Mutating a minibinder against Vibrio MshA

Our target is the MSHA biogenesis protein MshA from Vibrio, with this sequence: SLQGLKGAMQGAAGIVYGKAAIDGKDSISDRSATINLGSNNVVKLMNGYPQGNEDGIAKAVSGLEDDWSAVSGSGGTNATSISYSFKGYTSATTEKCSVSYTMVASASEPTIIVNKCN

Our starting binder is: DSEEERRREELERLSRAYEELLRALLGSASSPAEREEIRRKLKERFDQIPAEDPADMFPQRIKAIREVYEEVRR

Predicted structure:
Amino acid sequence: SLQGLKGAMQGAAGIVYGKAAIDGKDSISDRSATINLGSNNVVKLMNGYPQGNEDGIAKAVSGLEDDWSAVSGSGGTNATSISYSFKGYTSATTEKCSVSYTMVASASEPTIIVNKCN
Amino acid sequence: DSEEERRREELERLSRAYEELLRALLGSASSPAEREEIRRKLKERFDQIPAEDPADMFPQRIKAIREVYEEVRR
């Protein structure tokens, strides 16, 4: 469910933040910081949290692309926000029937929003 | 279903509490050297906590953060 994906993102973000904090990477906002979650799963960071794109939050959530697809028009290299919908649900937008993960350089934590389907 | 939703909400609450406590502990350091000592103590504790089940991991890490906080306060 969309709420389930939000919960998965929140949990993954917390795990990433904990490792970044131990590694001293929790205050780097120039997009140069990364962590390795194991087996060469490298996650790009913003202030210790996954970036809002395919190199950040998408790498942090295990198996994300098995059931979810990035909504057209979201994400991209160095993007601050990416939205996901159920795989195959073509009516989803960044504001409808999706979950948006946003992490900007001015924030101390990400914003994760469920956009209702109706 | 509703039991799964309740478990999810609890996990979200635990994750946020963990993040807040961790940020507060690191922010309490009065010098860069003290912050690095705190990171070292946390790493020692976290390395001993299995990460396979977040529902078990987060409470244990929260406890560890509180214990480190007490150590540095004396």

Every structure and binding outcome here is a computational estimate, and none has been measured.

1. The binder with E19M is predicted to be a much stronger hit than the starting design. Its Glu19, on the first helix, hydrogen-bonds to target Gln10 and Tyr49 but sits near the like charge of target Glu109. Methionine gives up those bonds and lies across the target's Ala13, Gly14, Tyr17 and Tyr49. Covering that largely nonpolar patch while removing a repulsion probably explains the gain. This variant becomes the parent, the design we build on.

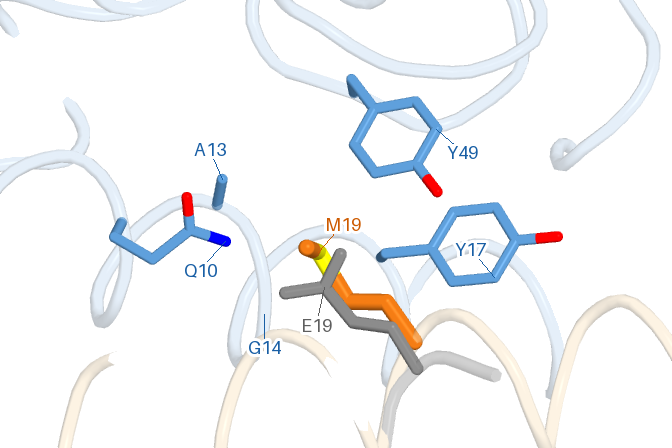
E19M beside target Gln10, Ala13, Gly14, Tyr17 and Tyr49, with the old side chain gray, the new one orange and the target's residues blue. These views use one predicted model apiece and draw its polar contacts as dashes; the text goes by what most predictions agree on, which may be fewer bonds.

2. Introduced into the parent, M19D produces a large loss in predicted binding. Aspartate hydrogen-bonds to target Tyr49, but it loses methionine's contacts with Ala13, Gly14 and Tyr17. We have apparently traded nonpolar coverage for a negative charge in a place that suits it poorly. We keep Met19.

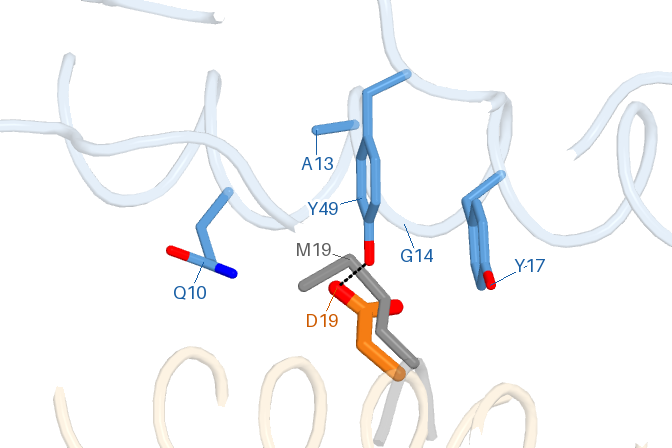
M19D with target Gln10, Ala13, Gly14, Tyr17 and Tyr49.

3. When you put R8H+S15V+R16H+F58L into the binder, predicted affinity falls sharply. On the first helix, position 8 leaves target Gly4, and position 16 loses its salt bridge to target Glu109. Val15 touches target Gly11 but cannot make serine's hydrogen bond to the Gln10 backbone. On the third helix, position 58 lets go of target Ile15. With so much changing together, we cannot blame any one mutation, and we take none forward.

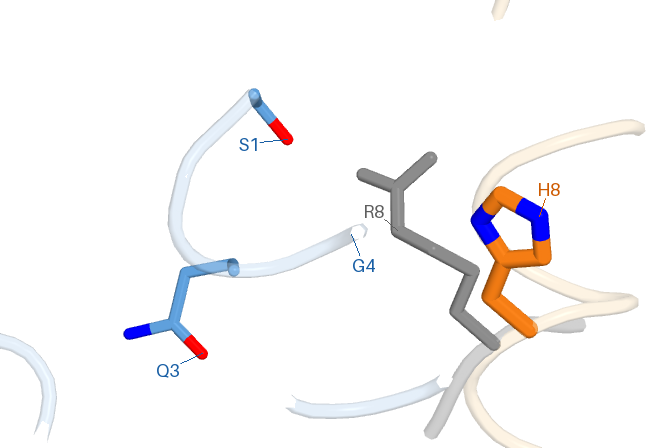
R8H with target Ser1, Gln3 and Gly4.

4. The binder with E12F is a weaker predicted hit than the parent. Its Glu12, on the first helix, touches target Gly7 and Gln10 and hydrogen-bonds to the Gly7 backbone. Phenylalanine rests against the target's Lys6 and Gln10 but has no group to make that bond. A greasy ring seems a poor substitute in these polar surroundings, so Glu12 stays.

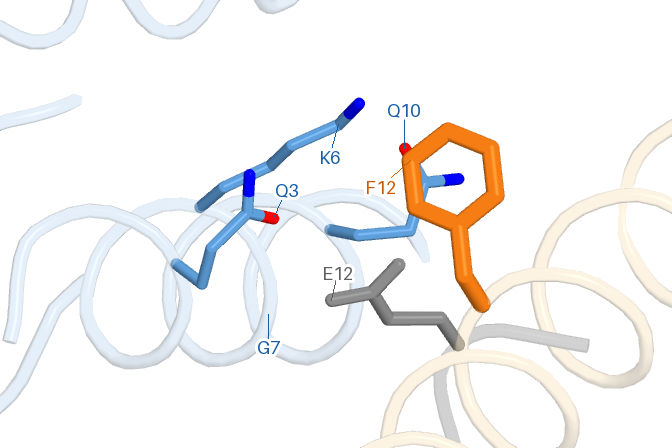
E12F with target Gln3, Lys6, Gly7 and Gln10.

5. Introduced into the parent, M19V causes a large loss in modelled binding. Of the target patch that methionine covers, valine reaches only Tyr17, and binder Arg23 also loses its contacts with target Tyr17 and Glu109. Being hydrophobic is evidently not enough here. Valine probably lacks the reach, and it has no polar group to compensate. We stay with methionine.

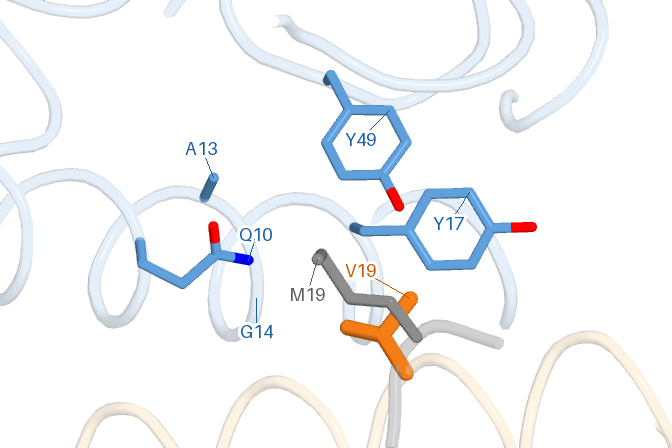
M19V with target Gln10, Ala13, Gly14, Tyr17 and Tyr49.

6. When you put S15Y+R39K+F46Y+F58Y into the binder, expected affinity drops steeply. The variant has no reliable docked structure, so we can only look at what it replaces. In the parent, Ser15 bonds to the backbone of target Gln10, while Phe46 and Phe58 touch target Ile22 and Ile15. Arg39, on the second helix, bonds to the target's Ala21 backbone and pairs with its Asp26. Any of these could be disturbed, and the parent stands.

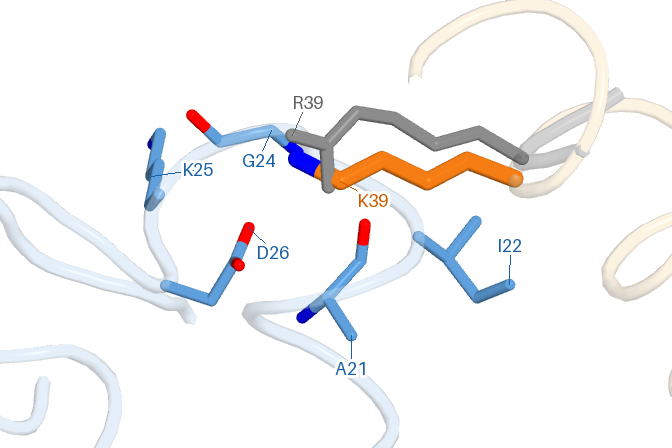
R39K, laid onto the parent's pose, with target Ala21, Ile22, Gly24, Lys25 and Asp26.

7. The binder with A17R is predicted to be a stronger hit than the parent. Yet neither alanine nor arginine at this first-helix position makes steady contact with the target, so the contacts do not explain the gain. An effect on the binder's own helix or overall charge is possible, but that is speculation. Arg17 joins Met19 in the new parent.

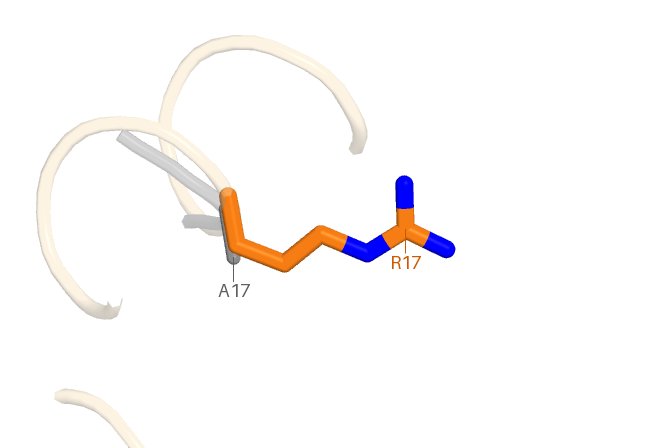
A17R, with no target residue close enough to be drawn.

8. Introduced into the parent, L22E brings a large loss in computed binding. Leu22, on the binder's first helix, nestles against target Tyr17 and Ala21, and with glutamate there the complex can no longer be modelled with confidence. Pressing a charge onto a ring and a methyl group probably costs water contacts that nothing repays. We keep the leucine.

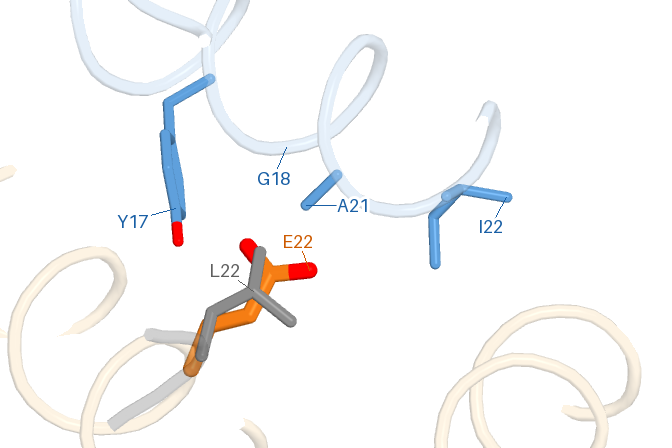
L22E with target Tyr17, Gly18, Ala21 and Ile22.

9. When you put R16F+L26V+L42I+F46G into the binder, predicted affinity falls a long way, and the binding position becomes uncertain. In the parent, Arg16 touches target Gln10 and Leu26 meets target Ala21. On the second helix, Phe46 leans on target Ile22, which Leu42 only grazes. Glycine removes a whole ring and tends to destabilize helices, making it a plausible suspect, but this variant cannot single it out. We discard the set.

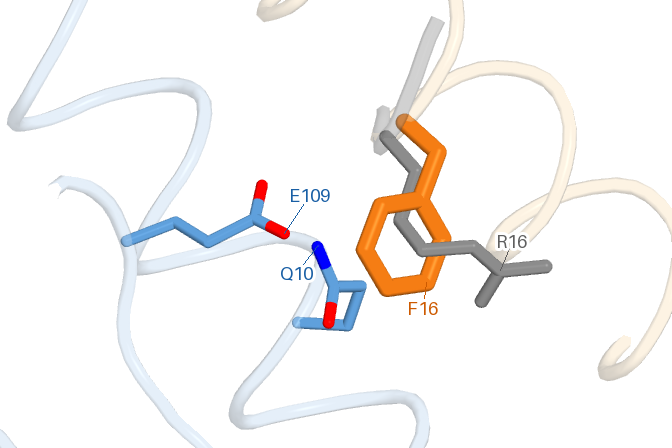
R16F with target Gln10 and Glu109.

10. The binder with K43L is a weaker hit than the parent in the prediction. Both lysine and leucine touch target Ile22 from the binder's second helix, so the contacts offer no clear reason. Making a side chain more hydrophobic does not automatically help, even beside an isoleucine. Lys43 remains.

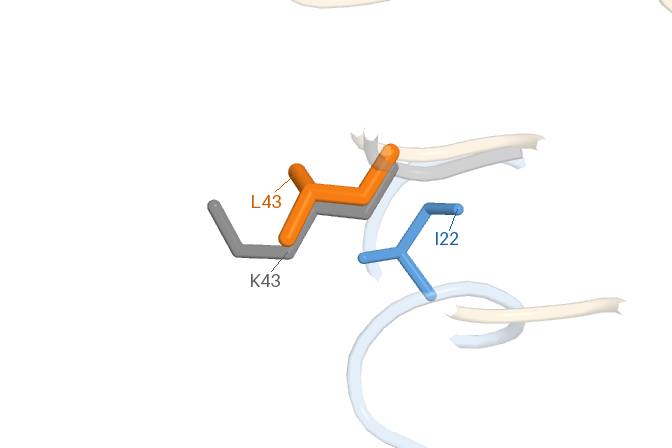
K43L with target Ile22.

11. Introduced into the parent, Y18F+M19T+E52K+P54L produces a gain in predicted binding. Thr19 loses target Ala13 but keeps Gly14, Tyr17 and Tyr49, and it adds a hydrogen bond to Tyr49. That hydroxyl may be what the similarly sized valine lacked. Binder Phe18 stays over target Gly18 but leaves Gly14. Leu54, on the third helix, settles against target Ile15, which proline only brushed, while the loop residue Lys52 has no steady target contact. Salt bridges also appear from binder Glu12 to target Lys6 and from binder Arg16 to target Glu109. The credit belongs to the group, and all four mutations enter the parent.

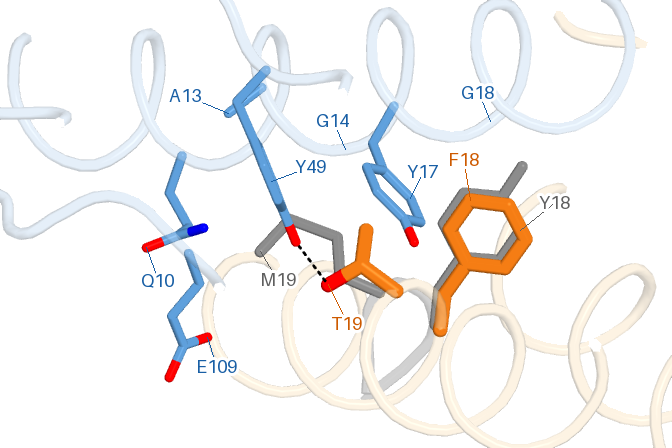
M19T and Y18F with target Gln10, Ala13, Gly14, Tyr17, Gly18, Tyr49 and Glu109.

12. When you put R8S into the binder, predicted affinity holds about level. Arg8, early in the first helix, lies against target Gln3 and Gly4. Serine instead hydrogen-bonds to the backbone of target Gln3 and Gly7, while binder Glu12 loses its own bond to Gly7. These changes may roughly cancel, and with no clear gain we retain Arg8.

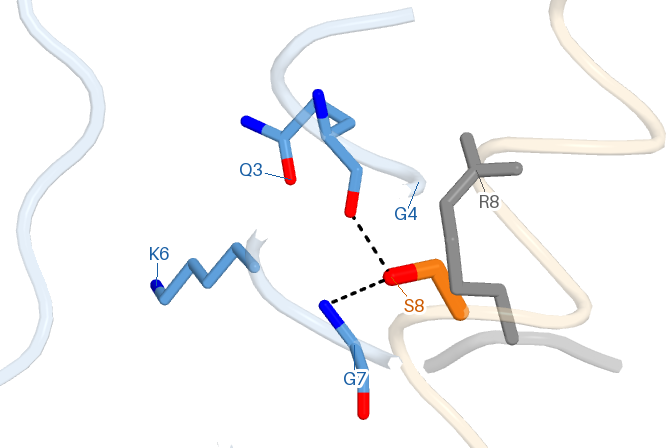
R8S with target Gln3, Gly4, Lys6 and Gly7.

13. The binder with T19K+R23W+R39Y+M57F is predicted to be a far weaker hit than the parent, and it has no dependable binding orientation. In the parent, Thr19 and Arg23 both hydrogen-bond to target Tyr49, and Arg23 also touches target Tyr17 and bonds to the Ser108 backbone. Arg39 holds target Ala21 and Asp26, whereas Met57 merely skims target Ile15. Replacing several polar anchors at once is a likely cause, though we cannot separate their effects. The parent is unchanged.

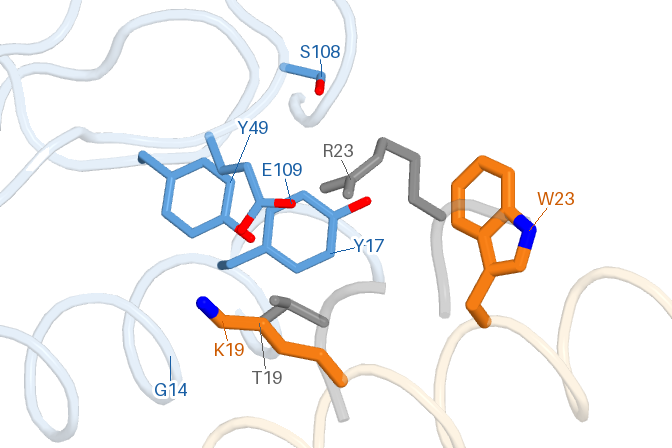
T19K and R23W with target Gly14, Tyr17, Tyr49, Ser108 and Glu109.

14. Introduced into the parent, L26R produces a large loss in expected binding. The arginine, on the binder's first helix, forms a salt bridge with target Asp26 but abandons leucine's contact with target Ala21. Farther back along that helix, Glu12 and Thr19 lose their hydrogen bonds to target Gly7 and Tyr49, and Arg16 loses its bridge to target Glu109. The new charge pair seems to come at the expense of the whole helix's fit, so we keep Leu26.

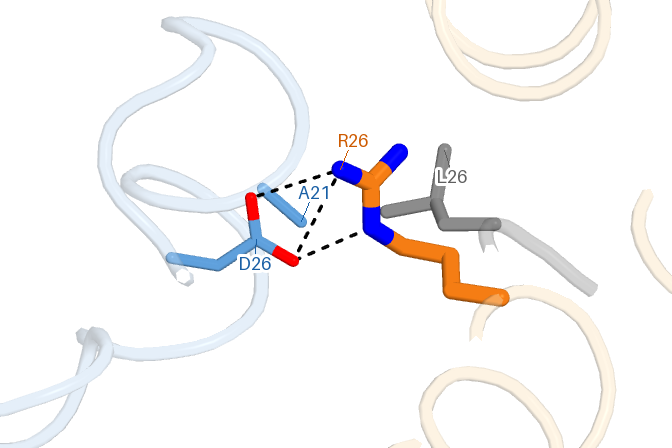
L26R with target Ala21 and Asp26.

15. When you put L22K into the binder, modelled affinity plunges. We remove leucine from target Tyr17 and Ala21, and, as with glutamate, no trustworthy arrangement of the complex emerges. Since both signs of charge do badly, the likely requirement is a nonpolar side chain. Leu22 stays.

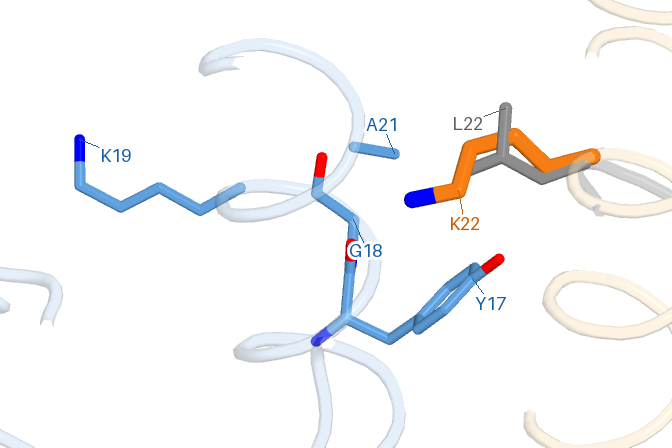
L22K, laid onto the parent's pose, with target Tyr17, Gly18, Lys19 and Ala21.

16. The binder with E12D is a weaker predicted hit than the parent. Aspartate keeps the charge but is one methylene shorter. It still touches target Gln10, yet loses both the salt bridge to target Lys6 and the bond to the Gly7 backbone. Taken with the phenylalanine variant, this suggests that the position needs both polarity and reach, and we keep glutamate.

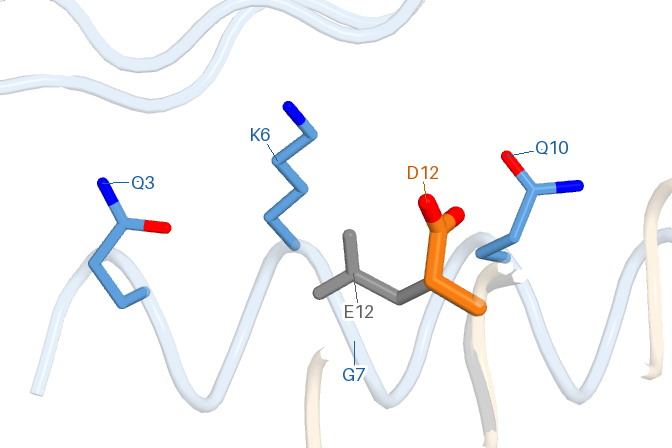
E12D with target Gln3, Lys6, Gly7 and Gln10.

17. Introduced into the parent, R8I produces essentially no net change in predicted binding. Isoleucine keeps the contact with target Gln3 and loses Gly4, while binder Leu54 picks up target Gly11. Arginine, serine and isoleucine all fare about equally, so this edge of the interface appears tolerant. We leave Arg8 in place.

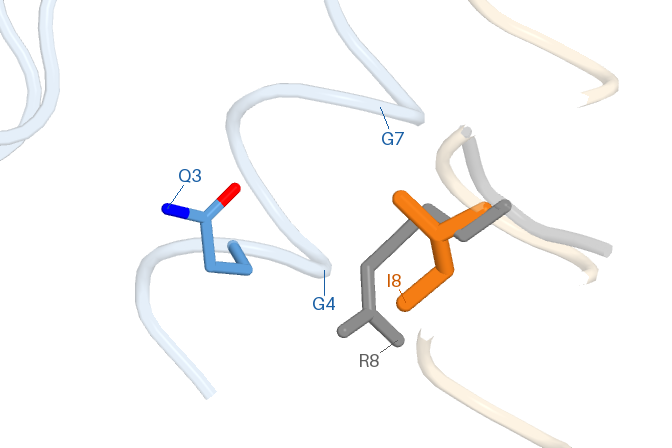
R8I with target Gln3, Gly4 and Gly7.

Our best design is therefore variant 11, which carries A17R+Y18F+E19T+E52K+P54L relative to the start. It is predicted to bind far better than the starting design, through a confidently modelled interface.

Its sequence is: DSEEERRREELERLSRRFTELLRALLGSASSPAEREEIRRKLKERFDQIPAKDLADMFPQRIKAIREVYEEVRR

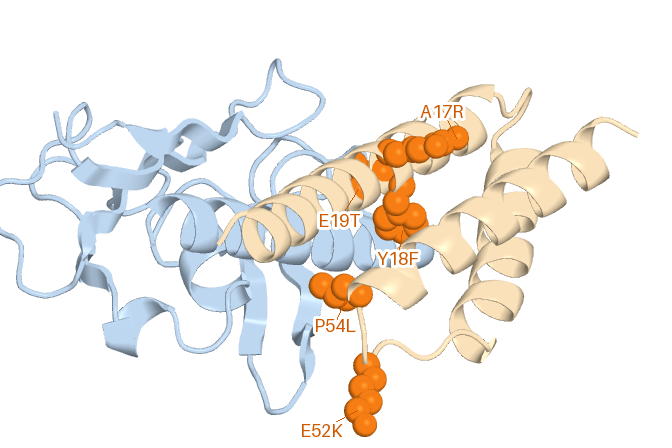
The whole final complex, with the target pale blue, the binder pale orange and the side chains that differ from the start as orange spheres.

So what does MshA want from a binder? The predictions favor a helix laid along its glycine-rich helical face, with uncharged side chains in the middle. Binder position 19 should cover target Gly14, Tyr17 and Tyr49, either with methionine's long nonpolar chain or, alongside its companion mutations, with threonine and its hydrogen bond. Leucines are favored at binder positions 22 and 26, against target Tyr17 and Ala21. In the final model, binder Phe18, Phe46, Leu54 and Phe58 extend this cover over target Gly18, Ile22, Ile15 and Gly14, respectively, although none was tested alone.

Around that center, the predictions favor polar side chains that can reach their partners. The clearest case is binder Glu12, which meets target Lys6 and the Gly7 backbone. Binder Ser15 bonds to target Gln10, Arg16 to Glu109, Arg23 to Tyr49 and Ser108, and Arg39 to Ala21 and Asp26, though these were changed only in groups. Binder Lys43 and Arg17 are also preferred, for reasons the contacts do not reveal, while position 8 leaves room for choice.

The predictions argue against an acid or valine at binder position 19, either charge at 22, and a shorter acid or phenylalanine at 12. They also warn against arginine at 26, where a new salt bridge does not make up for the contacts that are lost.